Antibody design against a DUF6894 domain-containing protein

The target is a DUF6894 domain-containing protein from the Rhizobium/Agrobacterium group: MTRYFFQIRRGGVTITDEEGDEFDSIDEAHANAIRAVRELLAARIKNGAMILDEHMEIRDETGALVVAVSFHDVIKRHLGR

The starting antibody Fv, numbered sequentially along each chain, is: VH: QVQLVQSGAEVKKPGSSVKVSCKASGYSIDYGSIHWVRQAPGQGLEWMGWINPSVDETQYNEKFKGRVTITADKSTSTAYMELSSLRSEDTAVYYCARALGAIDYWGQGTTVTVSS VL: DIQMTQSPSSLSASVGDRVTITCKASQNIRTGVAWYQQKPGKAPKSLISSASSLKSGVPSRFSGSGSGTDFTLTISSLQPEDFATYFCQQHKGDLYTFGQGTKVEIK

All structures and outcomes here come from computed predictions, not measurements.

Candidate 1. The first mutations are heavy-chain S54→N and G101→R. In the starting design, our initial reference, S54 in CDR-H2 hydrogen-bonds to the backbone of target A68, while G101 in CDR-H3 makes a backbone hydrogen bond with target L65. The pair is predicted to hurt binding badly. The variant cannot be placed reliably on the target. Larger side chains may crowd these close approaches, but either mutation could be responsible.

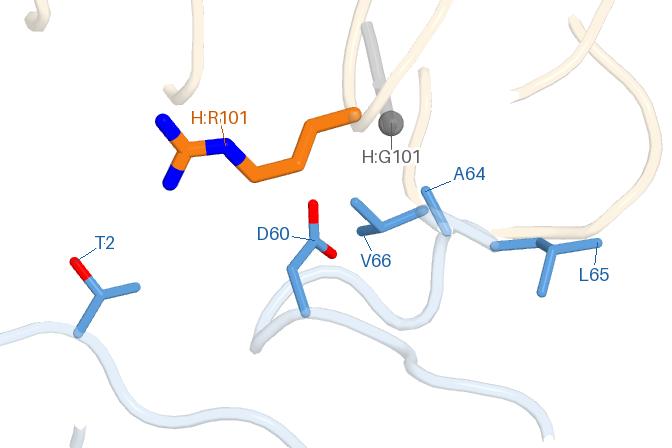
Heavy-chain G101→R, overlaid on the reference pose near target A64, L65 and V66, with the old side chain gray, the new one orange and the target's residues blue. In every panel, a dashed line is a polar contact in that particular model; the description keeps to bonds found in a majority of the models.

Candidate 2. Heavy-chain V55→M comes with light-chain G93→L. V55 rests against target strand residues H55, A68 and S70, and G93 in CDR-L3 grazes target R59 and the T62–L65 loop. Versus the reference, predicted binding is much weaker. Again no trustworthy complex emerges. Both replacements need more room, which the interface may lack.

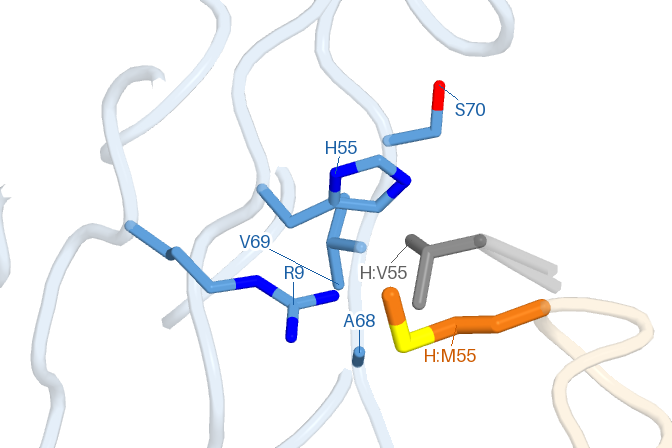
Heavy-chain V55→M beside target R9, H55, A68 and S70.

Candidate 3. This combines heavy-chain S33→G, N52→Q and L100→E with light-chain G93→P. S33 has no lasting target contact, N52 lies against target L65, L100 meets target V66, and G93 skims the target loop. Judged against the reference, the set confers greatly diminished predicted binding. Its pose is too uncertain to read. A charge at a hydrophobic contact and a proline constraining CDR-L3 are both plausible liabilities.

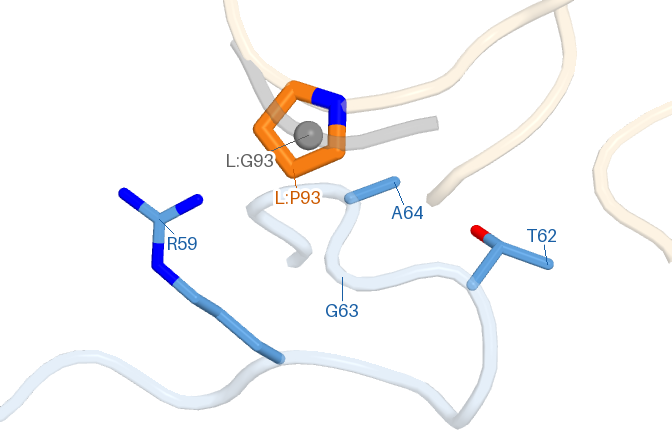
Light-chain G93→P near target R59, T62, G63 and A64.

Candidate 4. Heavy-chain D30→T changes a CDR-H1 residue that makes no consistent contact with the target. Relative to the reference, it is predicted to bind far better, and it becomes the new reference. T30 stays clear of the target too, while heavy-chain L100 moves from target V66 to I26. The contacts do not explain the gain; an indirect effect on loop shape or charge is possible.

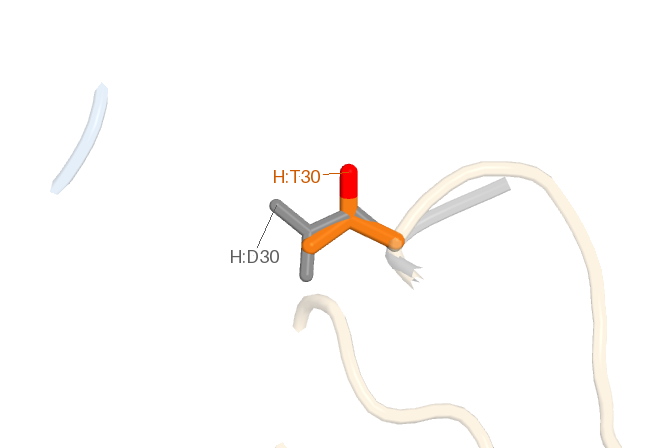
Heavy-chain D30→T, with no target residue near enough to draw.

Candidate 5. Heavy-chain Y31→F removes a hydroxyl. Y31 nestles against target I26 and H30, both helical, and strand residue V67, and it hydrogen-bonds to target D27 and its backbone. The variant's predicted affinity stays about level with the reference, which is retained. F31 keeps the ring contacts and loses the hydrogen bonds, suggesting that the ring does most of the work.

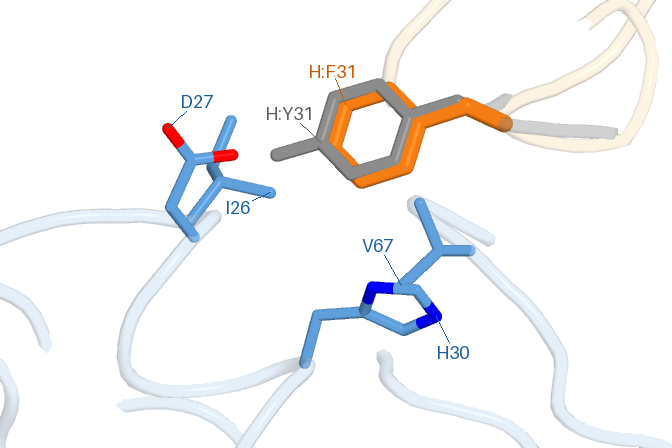
Heavy-chain Y31→F among target I26, D27, H30 and V67.

Candidate 6. Next is light-chain G93→I, at the glycine that brushes target R59 and T62–L65. It is predicted to hurt binding severely. I93 holds no stable target contact, heavy-chain N52 loses target L65, and heavy-chain L100 returns from target I26 to V66. Glycine probably permits a close approach or loop shape that larger residues cannot, consistent with the earlier leucine and proline variants.

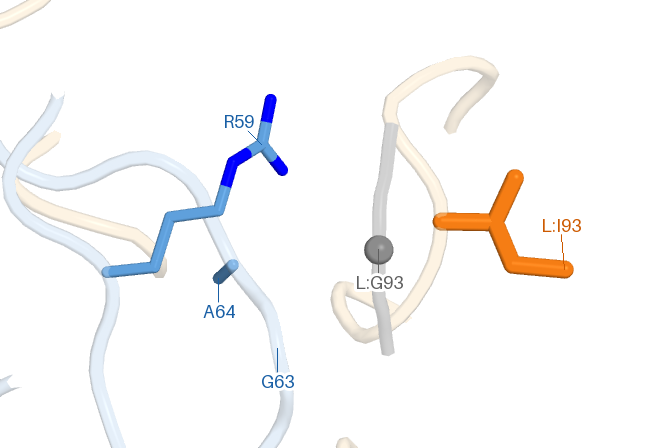
Light-chain G93→I near target R59, G63 and A64.

Candidate 7. Heavy-chain Y31→F, S54→T and L100→I join light-chain D94→E. Y31 occupies the target I26/H30/V67 patch, S54 bonds to the target A68 backbone, L100 touches target I26, and D94 forms a salt bridge with target R59. Against the reference, modelled binding is far weaker. F31 keeps its patch, E94 keeps the bridge, I100 meets target V66, and heavy-chain G32 gains a backbone bond to that valine. However, T54 leans on target A68 and V69 without the hydrogen bond, heavy-chain W50 loses target L65, and heavy-chain V55 loses target A68 and S70. These conservative changes seem collectively to unseat CDR-H2.

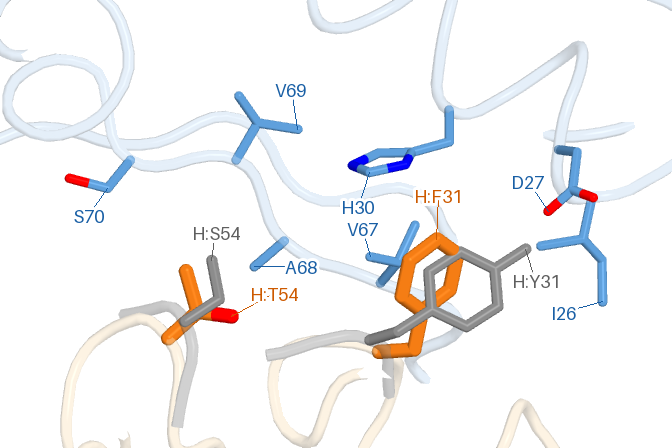
Heavy-chain Y31→F and S54→T with target I26, D27, H30 and V67–S70.

Candidate 8. Heavy-chain Y31→F is paired with heavy-chain E57→K. Y31 has its ring contacts and bonds to target D27. Heavy-chain E57 forms a salt bridge with target R9 and a hydrogen bond with target H55, but sits near the like-charged target E57. Compared with the reference, the pair confers improved predicted binding, and both mutations carry forward. F31 keeps only the ring contacts, and heavy-chain L100 shifts to target V66. K57 bridges to target E57, although target R9 and R59 are close. Since Y31→F alone was neutral, the charge reversal is the likely cause: pairing with the acid apparently outweighs the nearby arginines.

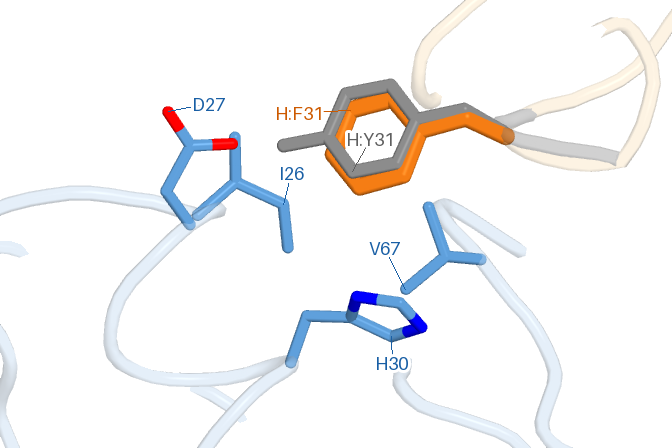
Heavy-chain Y31→F beside target I26, D27, H30 and V67.

Candidate 9. Heavy-chain G32→L adds a side chain where CDR-H1 lightly touches target V66 and V67. Relative to the reference, it is expected to bind much worse. L32 still only grazes those valines. Heavy-chain F31 loses target I26 and gains a backbone bond with target A68, while heavy-chain S54 gains one to the target S70 backbone. The added bulk seems to displace the loops rather than fill a pocket.

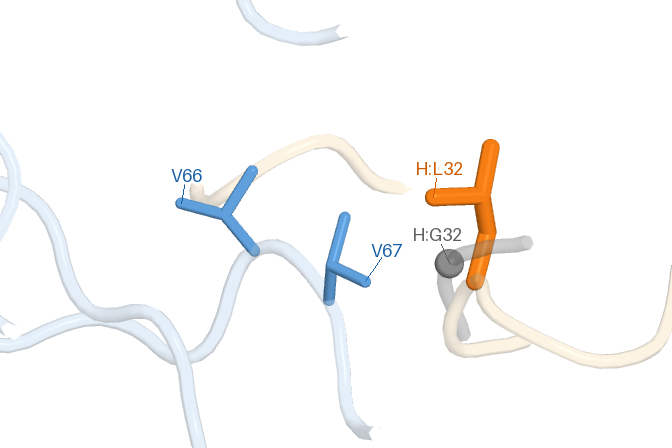
Heavy-chain G32→L next to target V66 and V67.

Candidate 10. The mutations are heavy-chain F31→Y, G32→D, V55→W and G101→N. F31 contacts target I26, H30 and V67, G32 skims target V66 and V67, V55 covers target H55, A68 and S70, and G101 bonds to the target L65 backbone. The variant's computed affinity sinks far below the reference. No dependable binding mode is found. Tyrosine has already been tolerated, so crowding at the other positions is the likelier explanation.

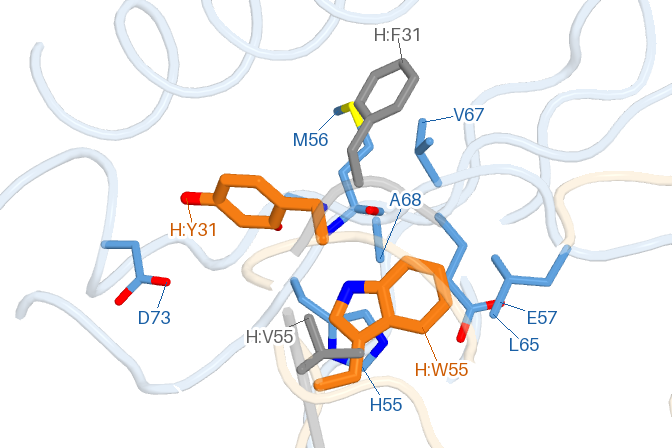
Heavy-chain V55→W and F31→Y, overlaid on the reference pose near target H55, E57, V67 and A68.

Candidate 11. Now consider heavy-chain V55→D with light-chain T31→D. V55 sits on target H55, A68 and S70, while T31 in CDR-L1 just reaches target T62. Together they are predicted to hurt binding greatly. Light-chain D31 remains marginal. D55 keeps target H55 and bridges to target R9, but gives up A68 and S70 and approaches the negative target E57. The salt bridge from heavy-chain framework K74 to target D73 also disappears. The new charge pair may be poor compensation for lost packing and added repulsion.

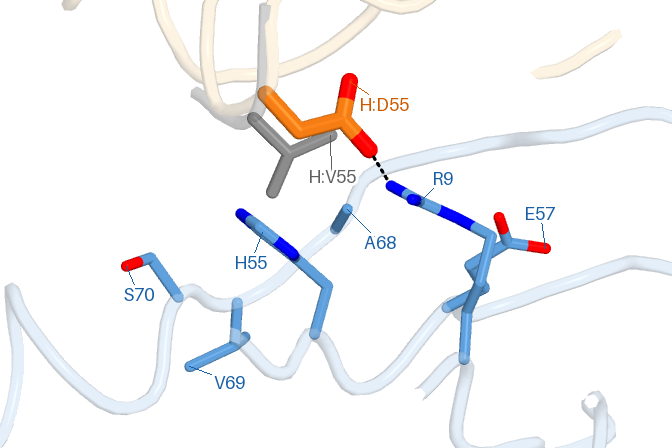
Heavy-chain V55→D among target R9, H55, E57, A68 and S70.

Candidate 12. Heavy-chain S54→D accompanies light-chain R30→M. S54 hydrogen-bonds to the target A68 backbone, and R30 has only slight contact with target E61. Versus the reference, predicted binding is much weaker. D54 loses the bond and lies near the like-charged target D73. M30 skims target E61 and T62, and light-chain H91 loses a hydrogen bond to T62. Replacing a hydroxyl donor with an acid beside another acid is a plausible cost, though the light-chain change may contribute.

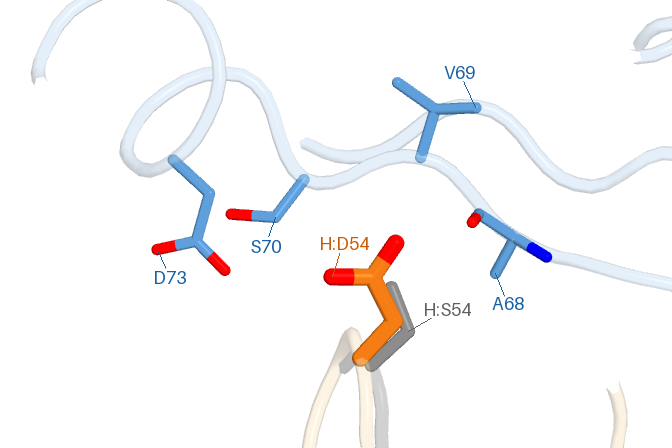
Heavy-chain S54→D near target A68, V69, S70 and D73.

Candidate 13. Heavy-chain K57→E comes with light-chain S53→T. K57 pairs with target E57 near target R9 and R59, while S53 in CDR-L2 has no persistent contact. Judged against the reference, the pair confers diminished predicted binding. The glutamate regains target R9 but again faces target E57, and T53 stays out of contact. This mirrors candidate 8 and supports a preference for lysine here.

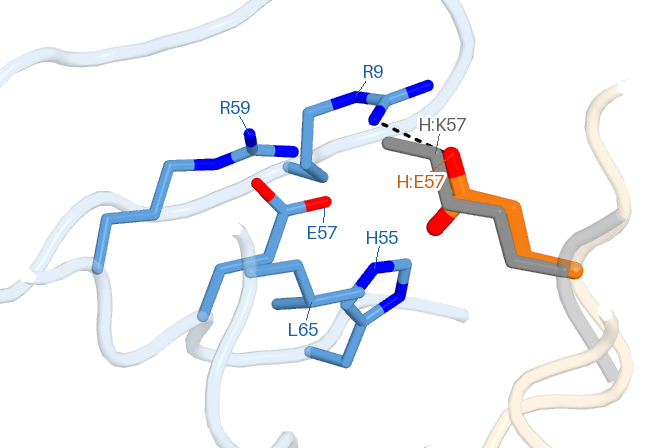
Heavy-chain K57→E among target R9, H55, E57 and R59.

Candidate 14. Heavy-chain N52→A shortens a CDR-H2 side chain that rests on target L65. Relative to the reference, it is predicted to bind about the same, and it is not adopted. A52 only brushes L65, and heavy-chain L100 switches from target V66 to I26. The asparagine's contact appears to contribute little.

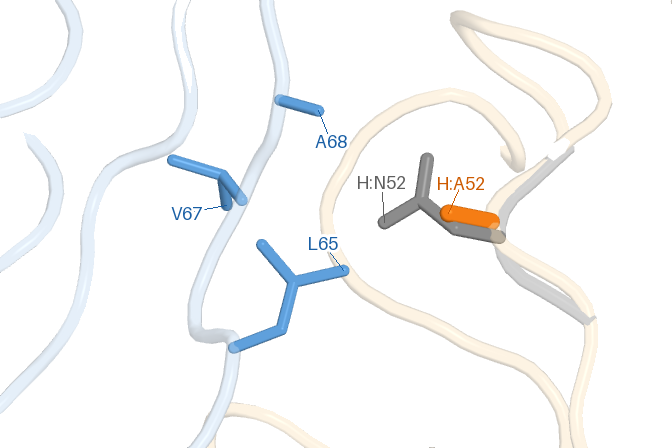
Heavy-chain N52→A near target L65, V67 and A68.

Candidate 15. Heavy-chain V55→N puts a polar residue of similar size where valine meets target H55, A68 and S70. The variant's predicted affinity falls well below the reference. N55 keeps H55 and A68 but not S70. Heavy-chain S54 gains packing against target A68, yet the heavy-chain K74 bridge to target D73 and the heavy-chain G101 bond to target L65 are lost. A compact hydrophobic side chain here probably helps seat the wider interface.

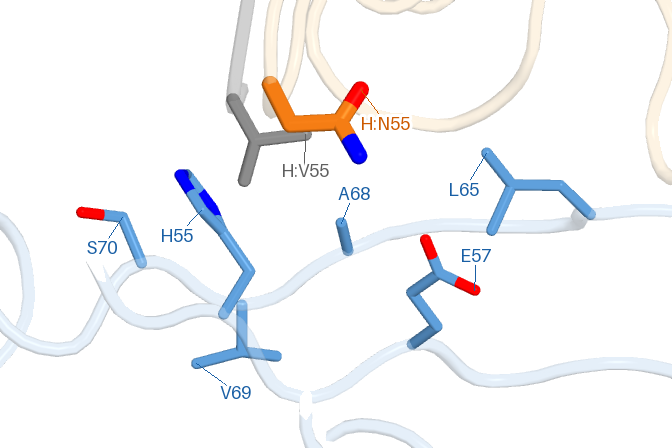
Heavy-chain V55→N beside target H55, E57, A68 and S70.

Candidate 16. Heavy-chain F31→Y and V55→I join light-chain R30→K and K92→F. F31 contacts target I26, H30 and V67, and V55 contacts target H55, A68 and S70. R30 and K92 only graze target E61 and T62, respectively. The set is predicted to help binding and becomes the reference. Y31 restores the bonds to target D27, I55 keeps the valine's partners, K30 remains peripheral, and F92 settles against target T62. Light-chain H91 loses a hydrogen bond to T62, and heavy-chain L100 moves to target I26. Fuller packing by I55 or F92 may explain the gain, but no mutation is isolated.

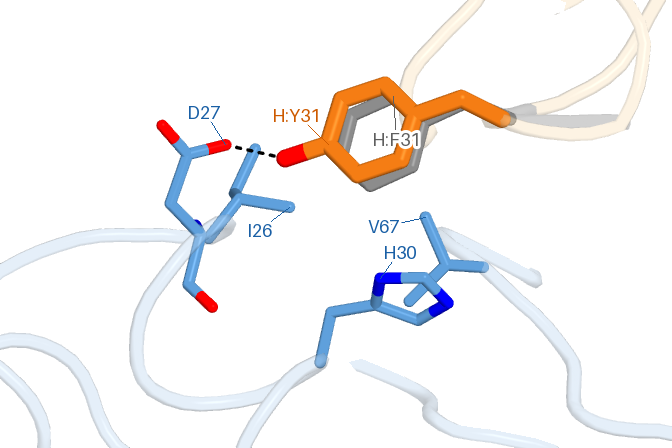
Heavy-chain F31→Y with target I26, D27, H30 and V67.

Candidate 16 is the best design overall, with a confidently modelled interface and far better predicted binding than the start. It carries heavy-chain D30→T, V55→I and E57→K, and light-chain R30→K and K92→F.

Its sequence is: VH: QVQLVQSGAEVKKPGSSVKVSCKASGYSITYGSIHWVRQAPGQGLEWMGWINPSIDKTQYNEKFKGRVTITADKSTSTAYMELSSLRSEDTAVYYCARALGAIDYWGQGTTVTVSS VL: DIQMTQSPSSLSASVGDRVTITCKASQNIKTGVAWYQQKPGKAPKSLISSASSLKSGVPSRFSGSGSGTDFTLTISSLQPEDFATYFCQQHFGDLYTFGQGTKVEIK

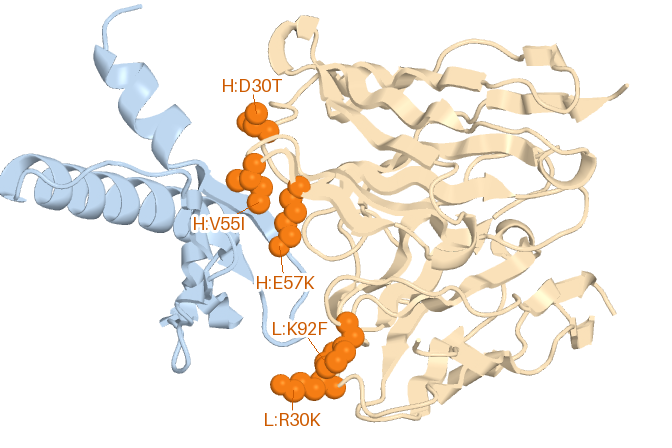
The final complex, with the target pale blue, the antibody pale orange and side chains that differ from the start as orange spheres.

Against this target, the predictions favor an aromatic ring, tyrosine or phenylalanine, at heavy-chain 31 for target I26, H30 and V67. They favor valine or isoleucine at heavy-chain 55 for target H55, A68 and S70, and lysine at heavy-chain 57 opposite target E57. Threonine is preferred to aspartate at heavy-chain 30, for reasons the contacts leave open, and heavy-chain 52 tolerates alanine.

The best model also uses heavy-chain W50 on target L65, heavy-chain L100 on target I26, and light-chain H91 and F92 on target T62. Salt bridges join heavy-chain K74 to target D73 and light-chain D94 to target R59. None of these residues is tested alone.

The predictions favor keeping glycine at heavy-chain 32 and light-chain 93, where added bulk is costly by itself, and avoiding a polar residue at heavy-chain 55. On weaker evidence from combined mutations, they also favor keeping heavy-chain S54 and G101 for their bonds to the target backbone, avoiding long or very large side chains at heavy-chain 55, and keeping acids away from target E57 and D73.